A helical minibinder against a hydrogenase maturation protease

The target, a hydrogenase maturation protease, has the sequence: MGCVNGMIKAIGIGNRLMMDDGIAIEILENLKNNLESMGIQVIIGETDFQSCFHQLKEDDFVIILDAAYSGKAAGSIHLYNLEEVITTYGETGFQHDMSIFDLMRLYSNPLRGCLIGIEAAEAGFGCELSEALKGVFNEICLEVERIICEKVRWFSGYVK

The starting design, a minibinder of 76 residues, has the sequence: GREAPPALIQKAGEAAARRVQIQRELERIMKAREDYKATGGDRETLIRLVQALMDVLPPSSKEYKALRALLRELQA

In silico complex, binder last:
Amino acid sequence: MGCVNGMIKAIGIGNRLMMDDGIAIEILENLKNNLESMGIQVIIGETDFQSCFHQLKEDDFVIILDAAYSGKAAGSIHLYNLEEVITTYGETGFQHDMSIFDLMRLYSNPLRGCLIGIEAAEAGFGCELSEALKGVFNEICLEVERIICEKVRWFSGYVK
Amino acid sequence: GREAPPALIQKAGEAAARRVQIQRELERIMKAREDYKATGGDRETLIRLVQALMDVLPPSSKEYKALRALLRELQA
């Protein structure tokens, strides 16, 4: 173990064909160069949850971006501890298509990290963000970048 | 970590394959919709594609709801 630190990985999941459901992907594509310059691996996962999951290693710090559908103001940002999300999702017995959180639960690999949820306005059939999210896209990107930078400083300071 | 039960591993693989197929059908519908918008083309074929995918989606899913909205628009 001794000489290799874990990576910070930022994963964008969602469906580009479903309007705001692609918001995480749009954000990470916008931030990709900045994040990579800070040593963060950016993974544009879209709907391929299996491939995304199998790229993760036990010592990684994992930041997952996804659209949220909780009825709050469009573009609002929700931050959750990844362990809490994994525990809550699995214990409800709810039957859906397997999500990346279901895969994390199934393979029992504890992962450190967080979920950044971006509240969607619409998830209609279409390749573009809603007008509501377009109007605040730059603001969302700045705030997501700020949150990620905080996590980088925390993770780097912890291992230094 | 614990080992995943074999039946759940198989279920995960089946779900992944279904997601791939659903995504491919959504892409096919998107292309057909673009052709319809550009040319006023084969509206009935687009309707049939939308209905066929809706038949295999859970009614609570975002994909189903979005396709139902598209279907209403096409049939208005």

The site is a largely hydrophobic stretch of loops and helices. At one end, the target's L17, M18 and F125 meet the binder's first and third helices, with the target's D21 and Y69 alongside. The first helix also runs past the target's N15, T47, F49 and M98, and the binder's N-terminal region reaches the target's L106 and S108. All structures and binding effects described here are computed estimates that only experiments could confirm.

The first variant carries the swap R33W and is expected to enhance affinity. In the binder's first helix, R33 lies against the target's F125 and hydrogen-bonds to its backbone. Tryptophan gives up that bond but keeps the contact, and its broad ring is plausibly a better partner for a phenylalanine than a flexible, charged chain. This becomes the best design so far.

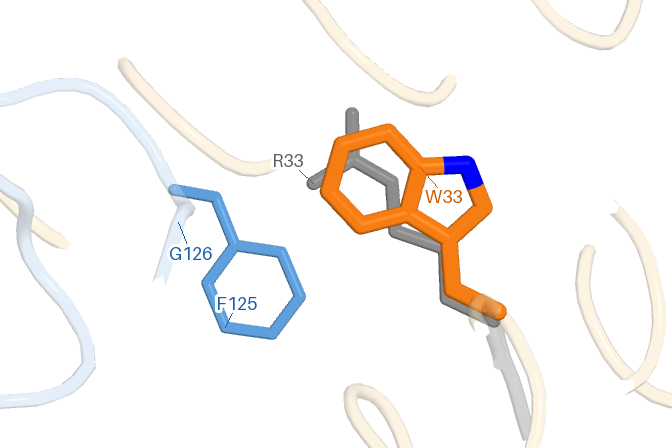
R33W beside the target's F125 and G126, with the old side chain in gray, the new one in orange and target residues in blue. Throughout, dashed lines are the polar contacts of just the one model drawn; a bond that most other predictions lack is treated as absent in the text.

With R19L/I29F/E63L, a large reduction in affinity is expected. Before the swaps, the binder's R19 touches the target's F49 and hydrogen-bonds to Q50 and the backbone of T47 and M98. The binder's I29 meets the target's F125, and its E63 meets M18. Leucine cannot make arginine's side-chain bonds, and phenylalanine may crowd position 29, but the variant has no reliable pose to show which matters. W33 alone carries forward.

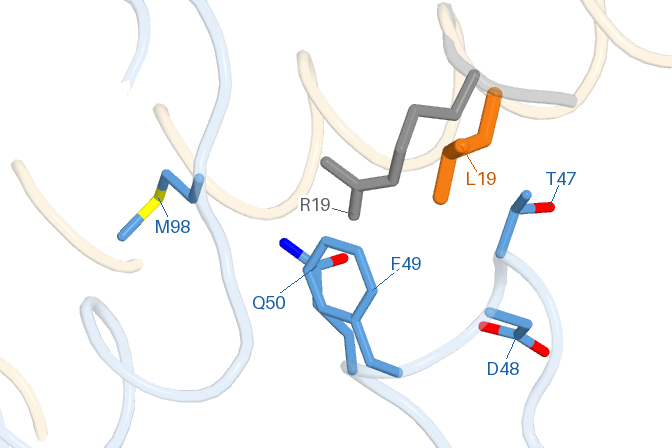
R19L near the target's T47, F49, Q50 and M98, with the variant laid onto the earlier design's pose.

The combination I9E/P58D/K62M is expected to enhance affinity. In the binder's third helix, K62 forms a salt bridge with the target's D21 and touches Y69. Methionine gives up the charge and lies across the target's M18, D21 and Y69, a mixed surface that may suit a flexible nonpolar chain. The binder's loop residue D58 reaches the target's H96, and E9 grazes Q50, H54 and Y107, where neither predecessor had a steady contact. Elsewhere, the binder's A16 settles against the target's F49 and Q50, while R19 loses its bonds to the target backbone. No swap can be credited separately, and all three join the best design so far.

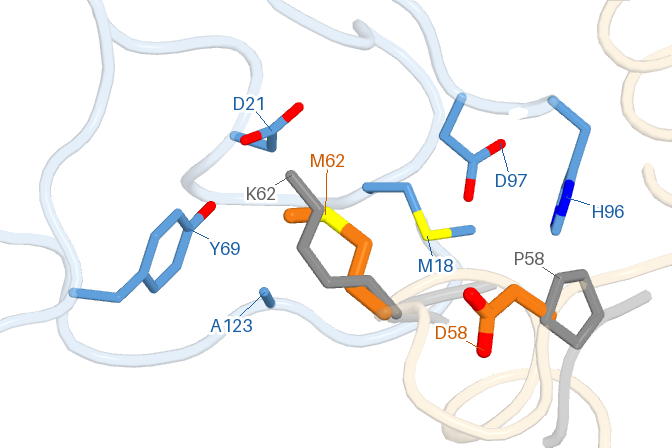
K62M and P58D with the target's M18, D21, Y69, H96, D97 and A123.

R19K/E27Y/L70F is expected to leave affinity about the same. The binder's R19 now touches the target's T47 and forms a salt bridge with D97, whereas lysine rests against F49. The new aromatic rings keep their predecessors' partners, Y27 meeting the target's L17 and F70 its F125. The salt bridge thus appears dispensable in this combination, though gains and losses could be cancelling. The swaps are not kept.

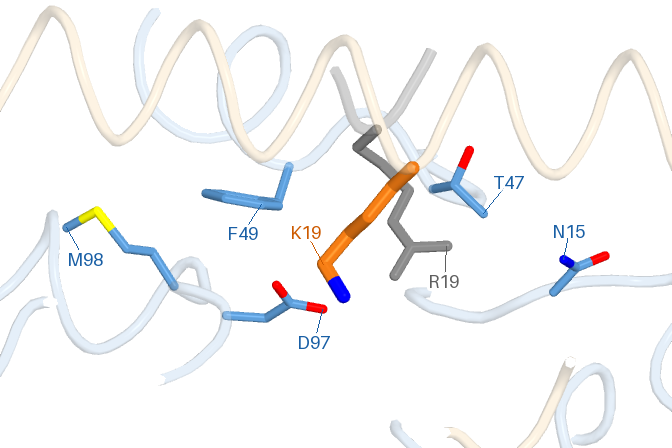
R19K among the target's N15, T47, F49, D97 and M98.

Affinity is expected to fall sharply with R2K/D58P/M62P. The binder's R2 touches the target's F53 and N109 and hydrogen-bonds to the backbone of L56, but lysine only brushes Y107. Proline at 58 still meets the target's H96. Proline at 62 retains just a faint contact with the target's M18, losing D21 and Y69. It may also disturb the third helix, since it lacks a backbone amide hydrogen. The variant is set aside.

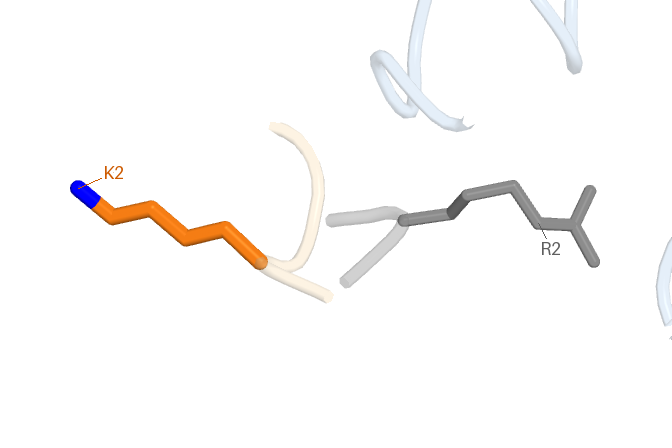
R2K, with the old binder laid onto the new pose and no target residue close enough to be drawn.

For R18K, no appreciable change in affinity is expected. Neither arginine nor lysine at this first-helix position touches the target steadily, so exchanging one positive side chain for another probably matters little. R18 stays.

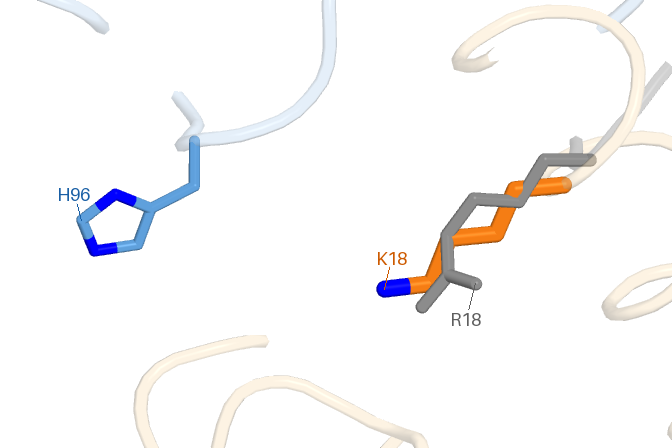
R18K and the target's H96.

K11M/A16W/M62N is expected to reduce affinity greatly. The binder's residue 11 shifts from the target's F94 to M98. Its A16 sits against the target's F49 and Q50, whereas tryptophan meets D48 instead, suggesting that the ring does not fit the same space. Asparagine at 62 hydrogen-bonds to the target's Y69 and touches A123, but leaves M18 and D21. The new bond evidently does not offset the combined losses, and the variant is dropped.

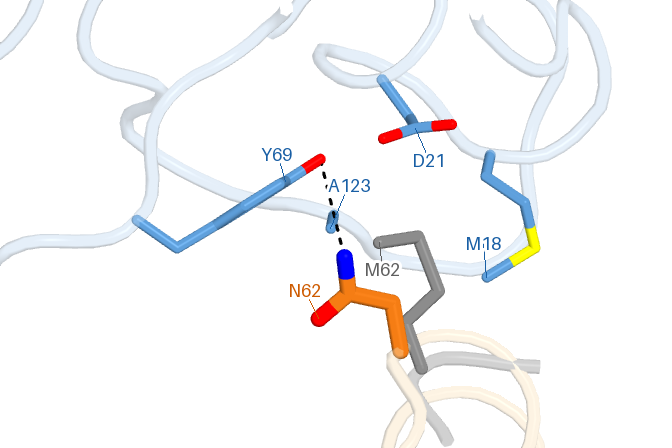
M62N with the target's M18, D21, Y69 and A123.

The swaps K11R/R18K/E27Q are expected to have little effect on affinity. All are conservative changes in the first helix: residue 11 still meets the target's F94, residue 27 still meets its L17, and residue 18 still has no steady partner. A hydrogen bond appears between the binder's E63 and the target's N15, without evident benefit. The best design so far is unchanged.

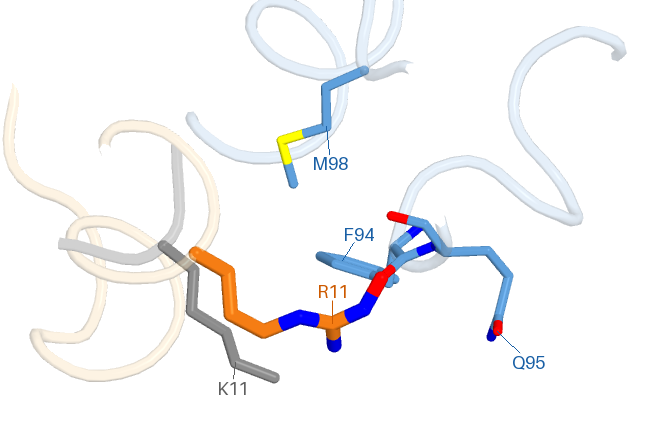
K11R near the target's F94, Q95 and M98.

D58R, too, is expected to leave affinity essentially unchanged. The binder's aspartate rests against the target's H96, while arginine hydrogen-bonds to that residue's backbone. Tolerance of a full charge reversal suggests that charge matters little at this loop position. D58 is retained.

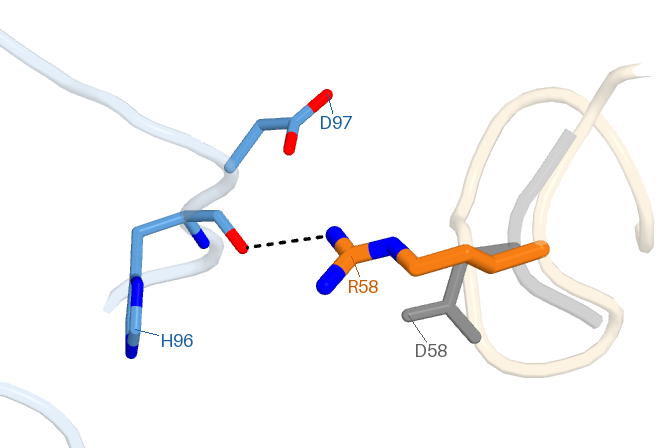
D58R beside the target's H96 and D97.

The single swap E9F is expected to reduce affinity. The binder's glutamate lightly touches the target's Q50, H54 and Y107, and phenylalanine only skims Q50 and H54. The binder's A16 also loses the target's F49. A hydrophobic ring may be poorly suited to this polar edge, although such faint contacts explain the result only in part. E9 stays.

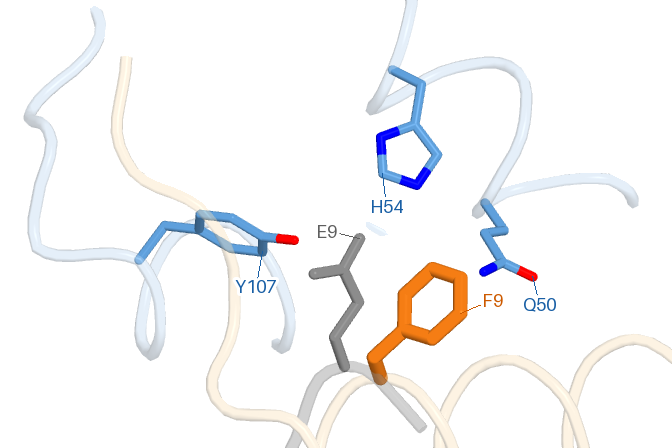
E9F with the target's Q50, H54 and Y107.

A steep drop in affinity is expected for E3D/A66I/L67K. The binder's E3 only grazes the target's Y107, but A66 nestles against M18, G124 and F125, and L67 also meets F125. A branched isoleucine could overfill alanine's space, and lysine brings a charge to a hydrophobic contact. These remain inferences, because the variant cannot be placed reliably on the target. It is not kept.

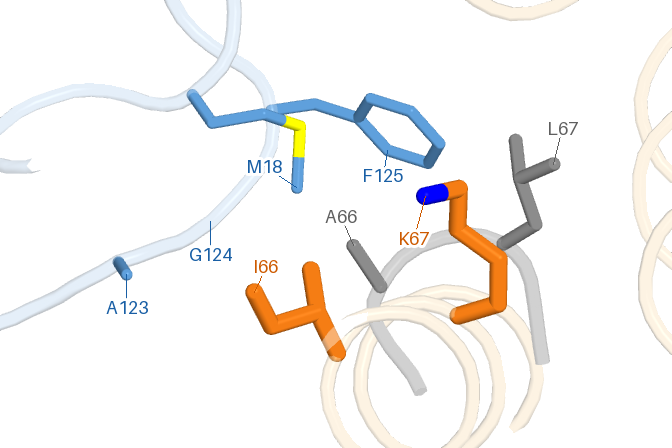
A66I and L67K with the target's M18, A123, G124 and F125.

A12M/R19K/L26V is expected to reduce affinity severely. In the best design so far, the binder's A12 lies just within reach of the target's F49, Q50, M98 and L103, R19 pairs with D97, and L26 rests on F125. No dependable pose emerges for the variant. Since K19 was tolerated in another combination, suspicion falls more on the long methionine or on valine, which is shorter than leucine and less favorable in a helix. None of the swaps carries forward.

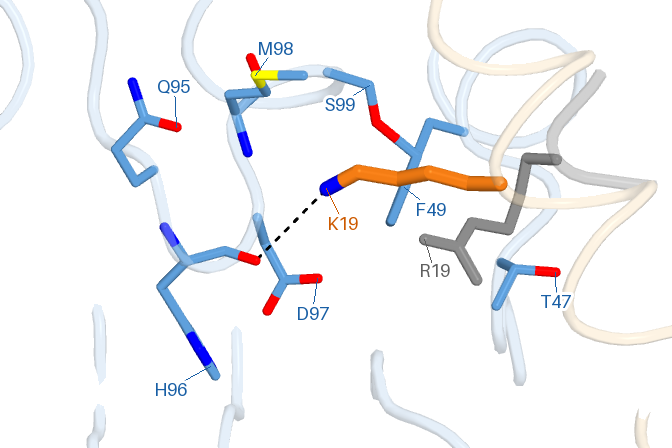
R19K near the target's T47, F49, H96, D97 and M98.

With L8Q/W33Y/E63S, affinity is expected to decline. The binder's residue 8 moves from the target's F94 to L106, now as a polar glutamine beside a nonpolar partner. Tyrosine at 33 has no steady contact where tryptophan met the target's F125, and serine at 63 scarcely reaches M18. The binder's A15 also loses the target's M98. Thinner hydrophobic contact at both ends of the site is a likely cause, and the variant is discarded.

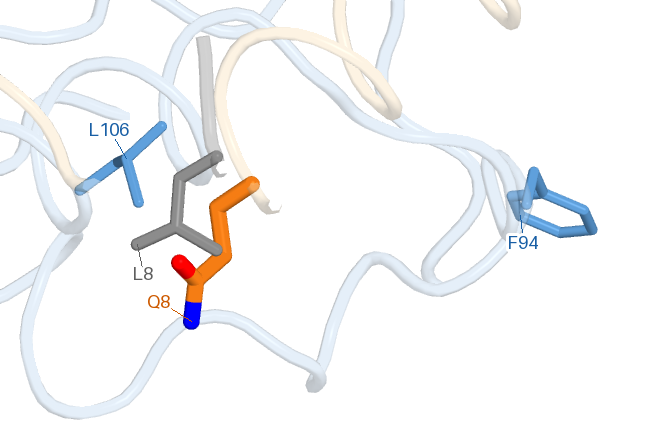
L8Q with the target's F94 and L106.

On its own, R19Y is expected to reduce affinity. Tyrosine lies against the target's F49 and hydrogen-bonds to the backbone of D97, replacing arginine's contact with T47 and its salt bridge to D97. The binder's R2 also loses the target's F53 and N109. As lysine was once tolerated here without the bridge, a flexible, positive side chain may matter more than that particular bond. R19 remains.

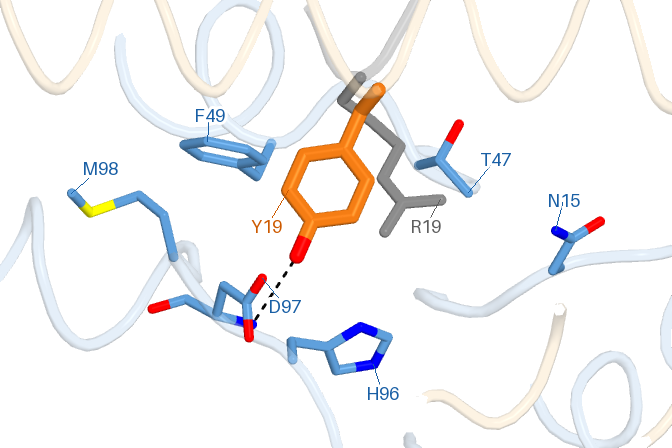
R19Y among the target's N15, T47, F49, D97 and M98.

A16S/R19T/M62K is also expected to lower affinity. Serine at 16 keeps the target's F49 and Q50 and adds a hydrogen bond to D48. Lysine at 62 restores the salt bridge with the target's D21 and touches M18 and A123, but no longer Y69. Threonine at 19 is too short for the bridge to the target's D97 and only brushes T47 and F49. The added polar bonds apparently fail to compensate, so the swaps are left behind.

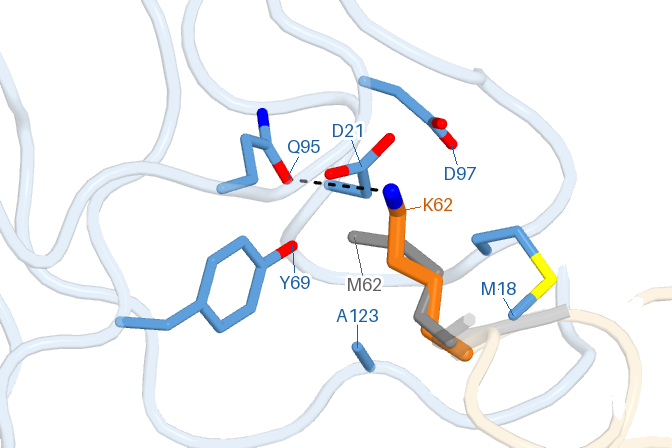
M62K with the target's M18, D21, Y69 and A123.

No real change in affinity is expected from G1N. At the binder's N-terminus, glycine just reaches the target's N109, and asparagine is similarly marginal against E58 and N109. A chain end is probably too mobile to gain much from such contacts. G1 stays.

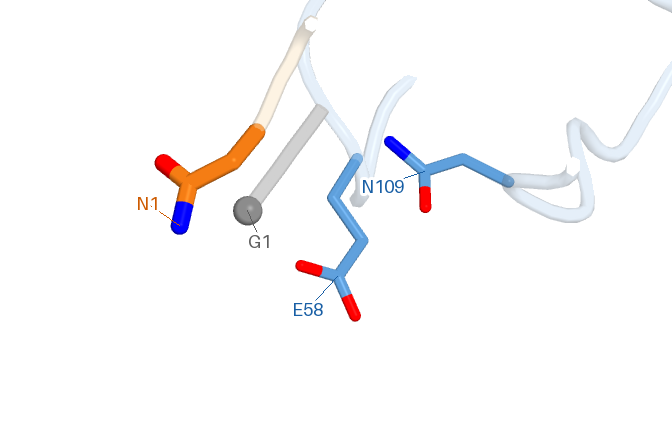
G1N near the target's E58 and N109.

For E3T/A4P/A12I, enhanced affinity is expected. Where the binder's A12 made only glancing contacts, isoleucine sits against the target's M98, L103 and L106, plausibly filling a hydrophobic hollow. Proline at 4 adds the target's L106 to an existing contact with Y107 and may stiffen the loop, while residue 3 remains marginal. The binder's R2 trades the target's F53 and N109 for a backbone-to-backbone hydrogen bond with Y107. The swaps share the credit and together give the new best design so far.

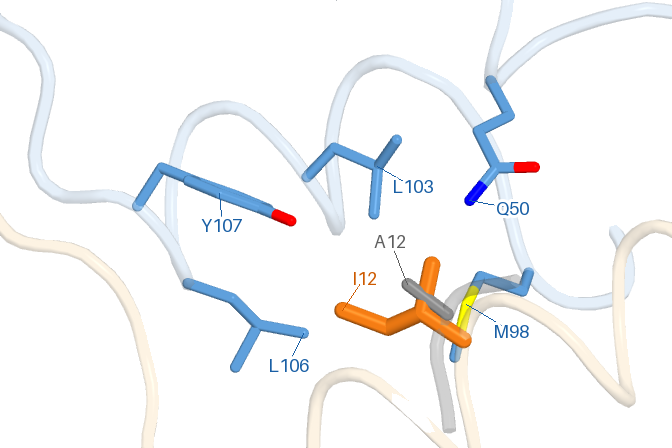
A12I with the target's Q50, M98, L103, L106 and Y107.

R19Y/E27L/W33F is expected to reduce affinity. Tyrosine at 19 touches the target's F49 and D97 and hydrogen-bonds to the backbone of D97 and M98, but gives up the salt bridge. Leucine at 27 makes fuller contact with the target's L17, and phenylalanine at 33 keeps F125 with a smaller ring. R19Y was unfavorable alone and is a likely contributor, leaving the other two effects uncertain. The variant is not adopted.

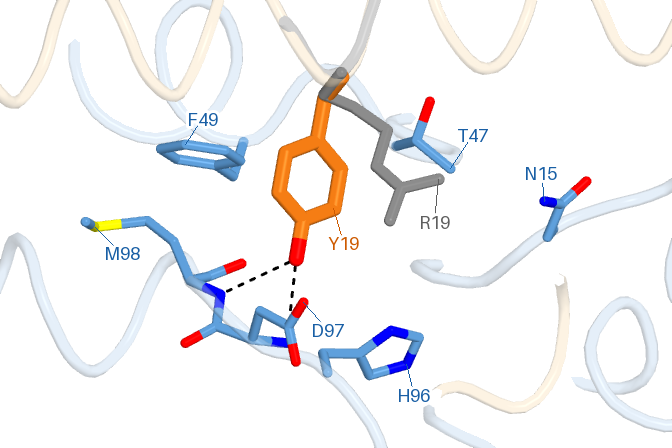
R19Y with the target's N15, T47, F49, D97 and M98.

The best design overall carries E3T/A4P/I9E/A12I/R33W/P58D/K62M. It has a confidently modelled interface and is expected to have much higher affinity than the start. Its sequence is: GRTPPPALEQKIGEAAARRVQIQRELERIMKAWEDYKATGGDRETLIRLVQALMDVLDPSSMEYKALRALLRELQA

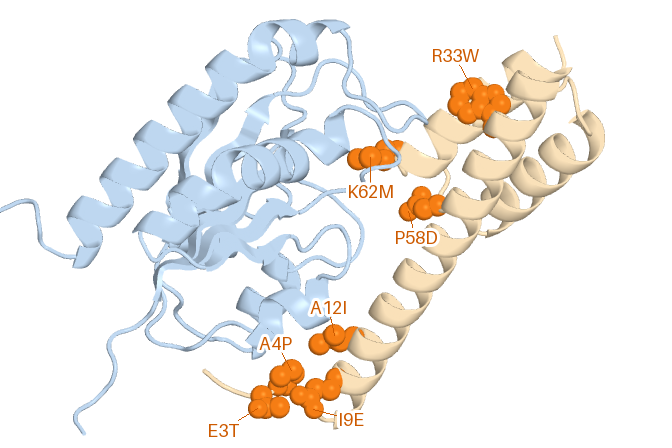
The final complex, with the target in pale blue, the binder in pale orange and the side chains that differ from the start as orange spheres.

The predictions favor a binder that covers two hydrophobic patches. Around the target's F125, L17 and M18, they favor nonpolar binder side chains at L26, I29, M30, L67 and L70, a small residue at A66, and tryptophan at 33, the only improvement traced to a single swap. Nearby, the binder's M62 spans the target's M18, D21, Y69 and A123. At the other patch, formed by the target's M98, L103, L106 and Y107, the favored design places P4, L8, I12 and A15, with hydrogen bonds to Y107 from E9 and the backbone of R2.

Between the patches, the predictions favor a long, positive side chain at binder position 19, near the target's D97, and the best design keeps a small A16 against the target's F49 and Q50, with Q23 bonded to N15. Binder positions 1, 18 and 58 tolerate the alternatives tried. The clearest things to avoid are phenylalanine at 9 and tyrosine at 19. Bulk at 16 or 66, charge at 67, shorter side chains at 19, 26 or 62, and smaller rings at 33 are also suspect, though each was seen only alongside other swaps. Across these variants, well-fitted hydrophobic contact is a better guide to predicted affinity than an added hydrogen bond.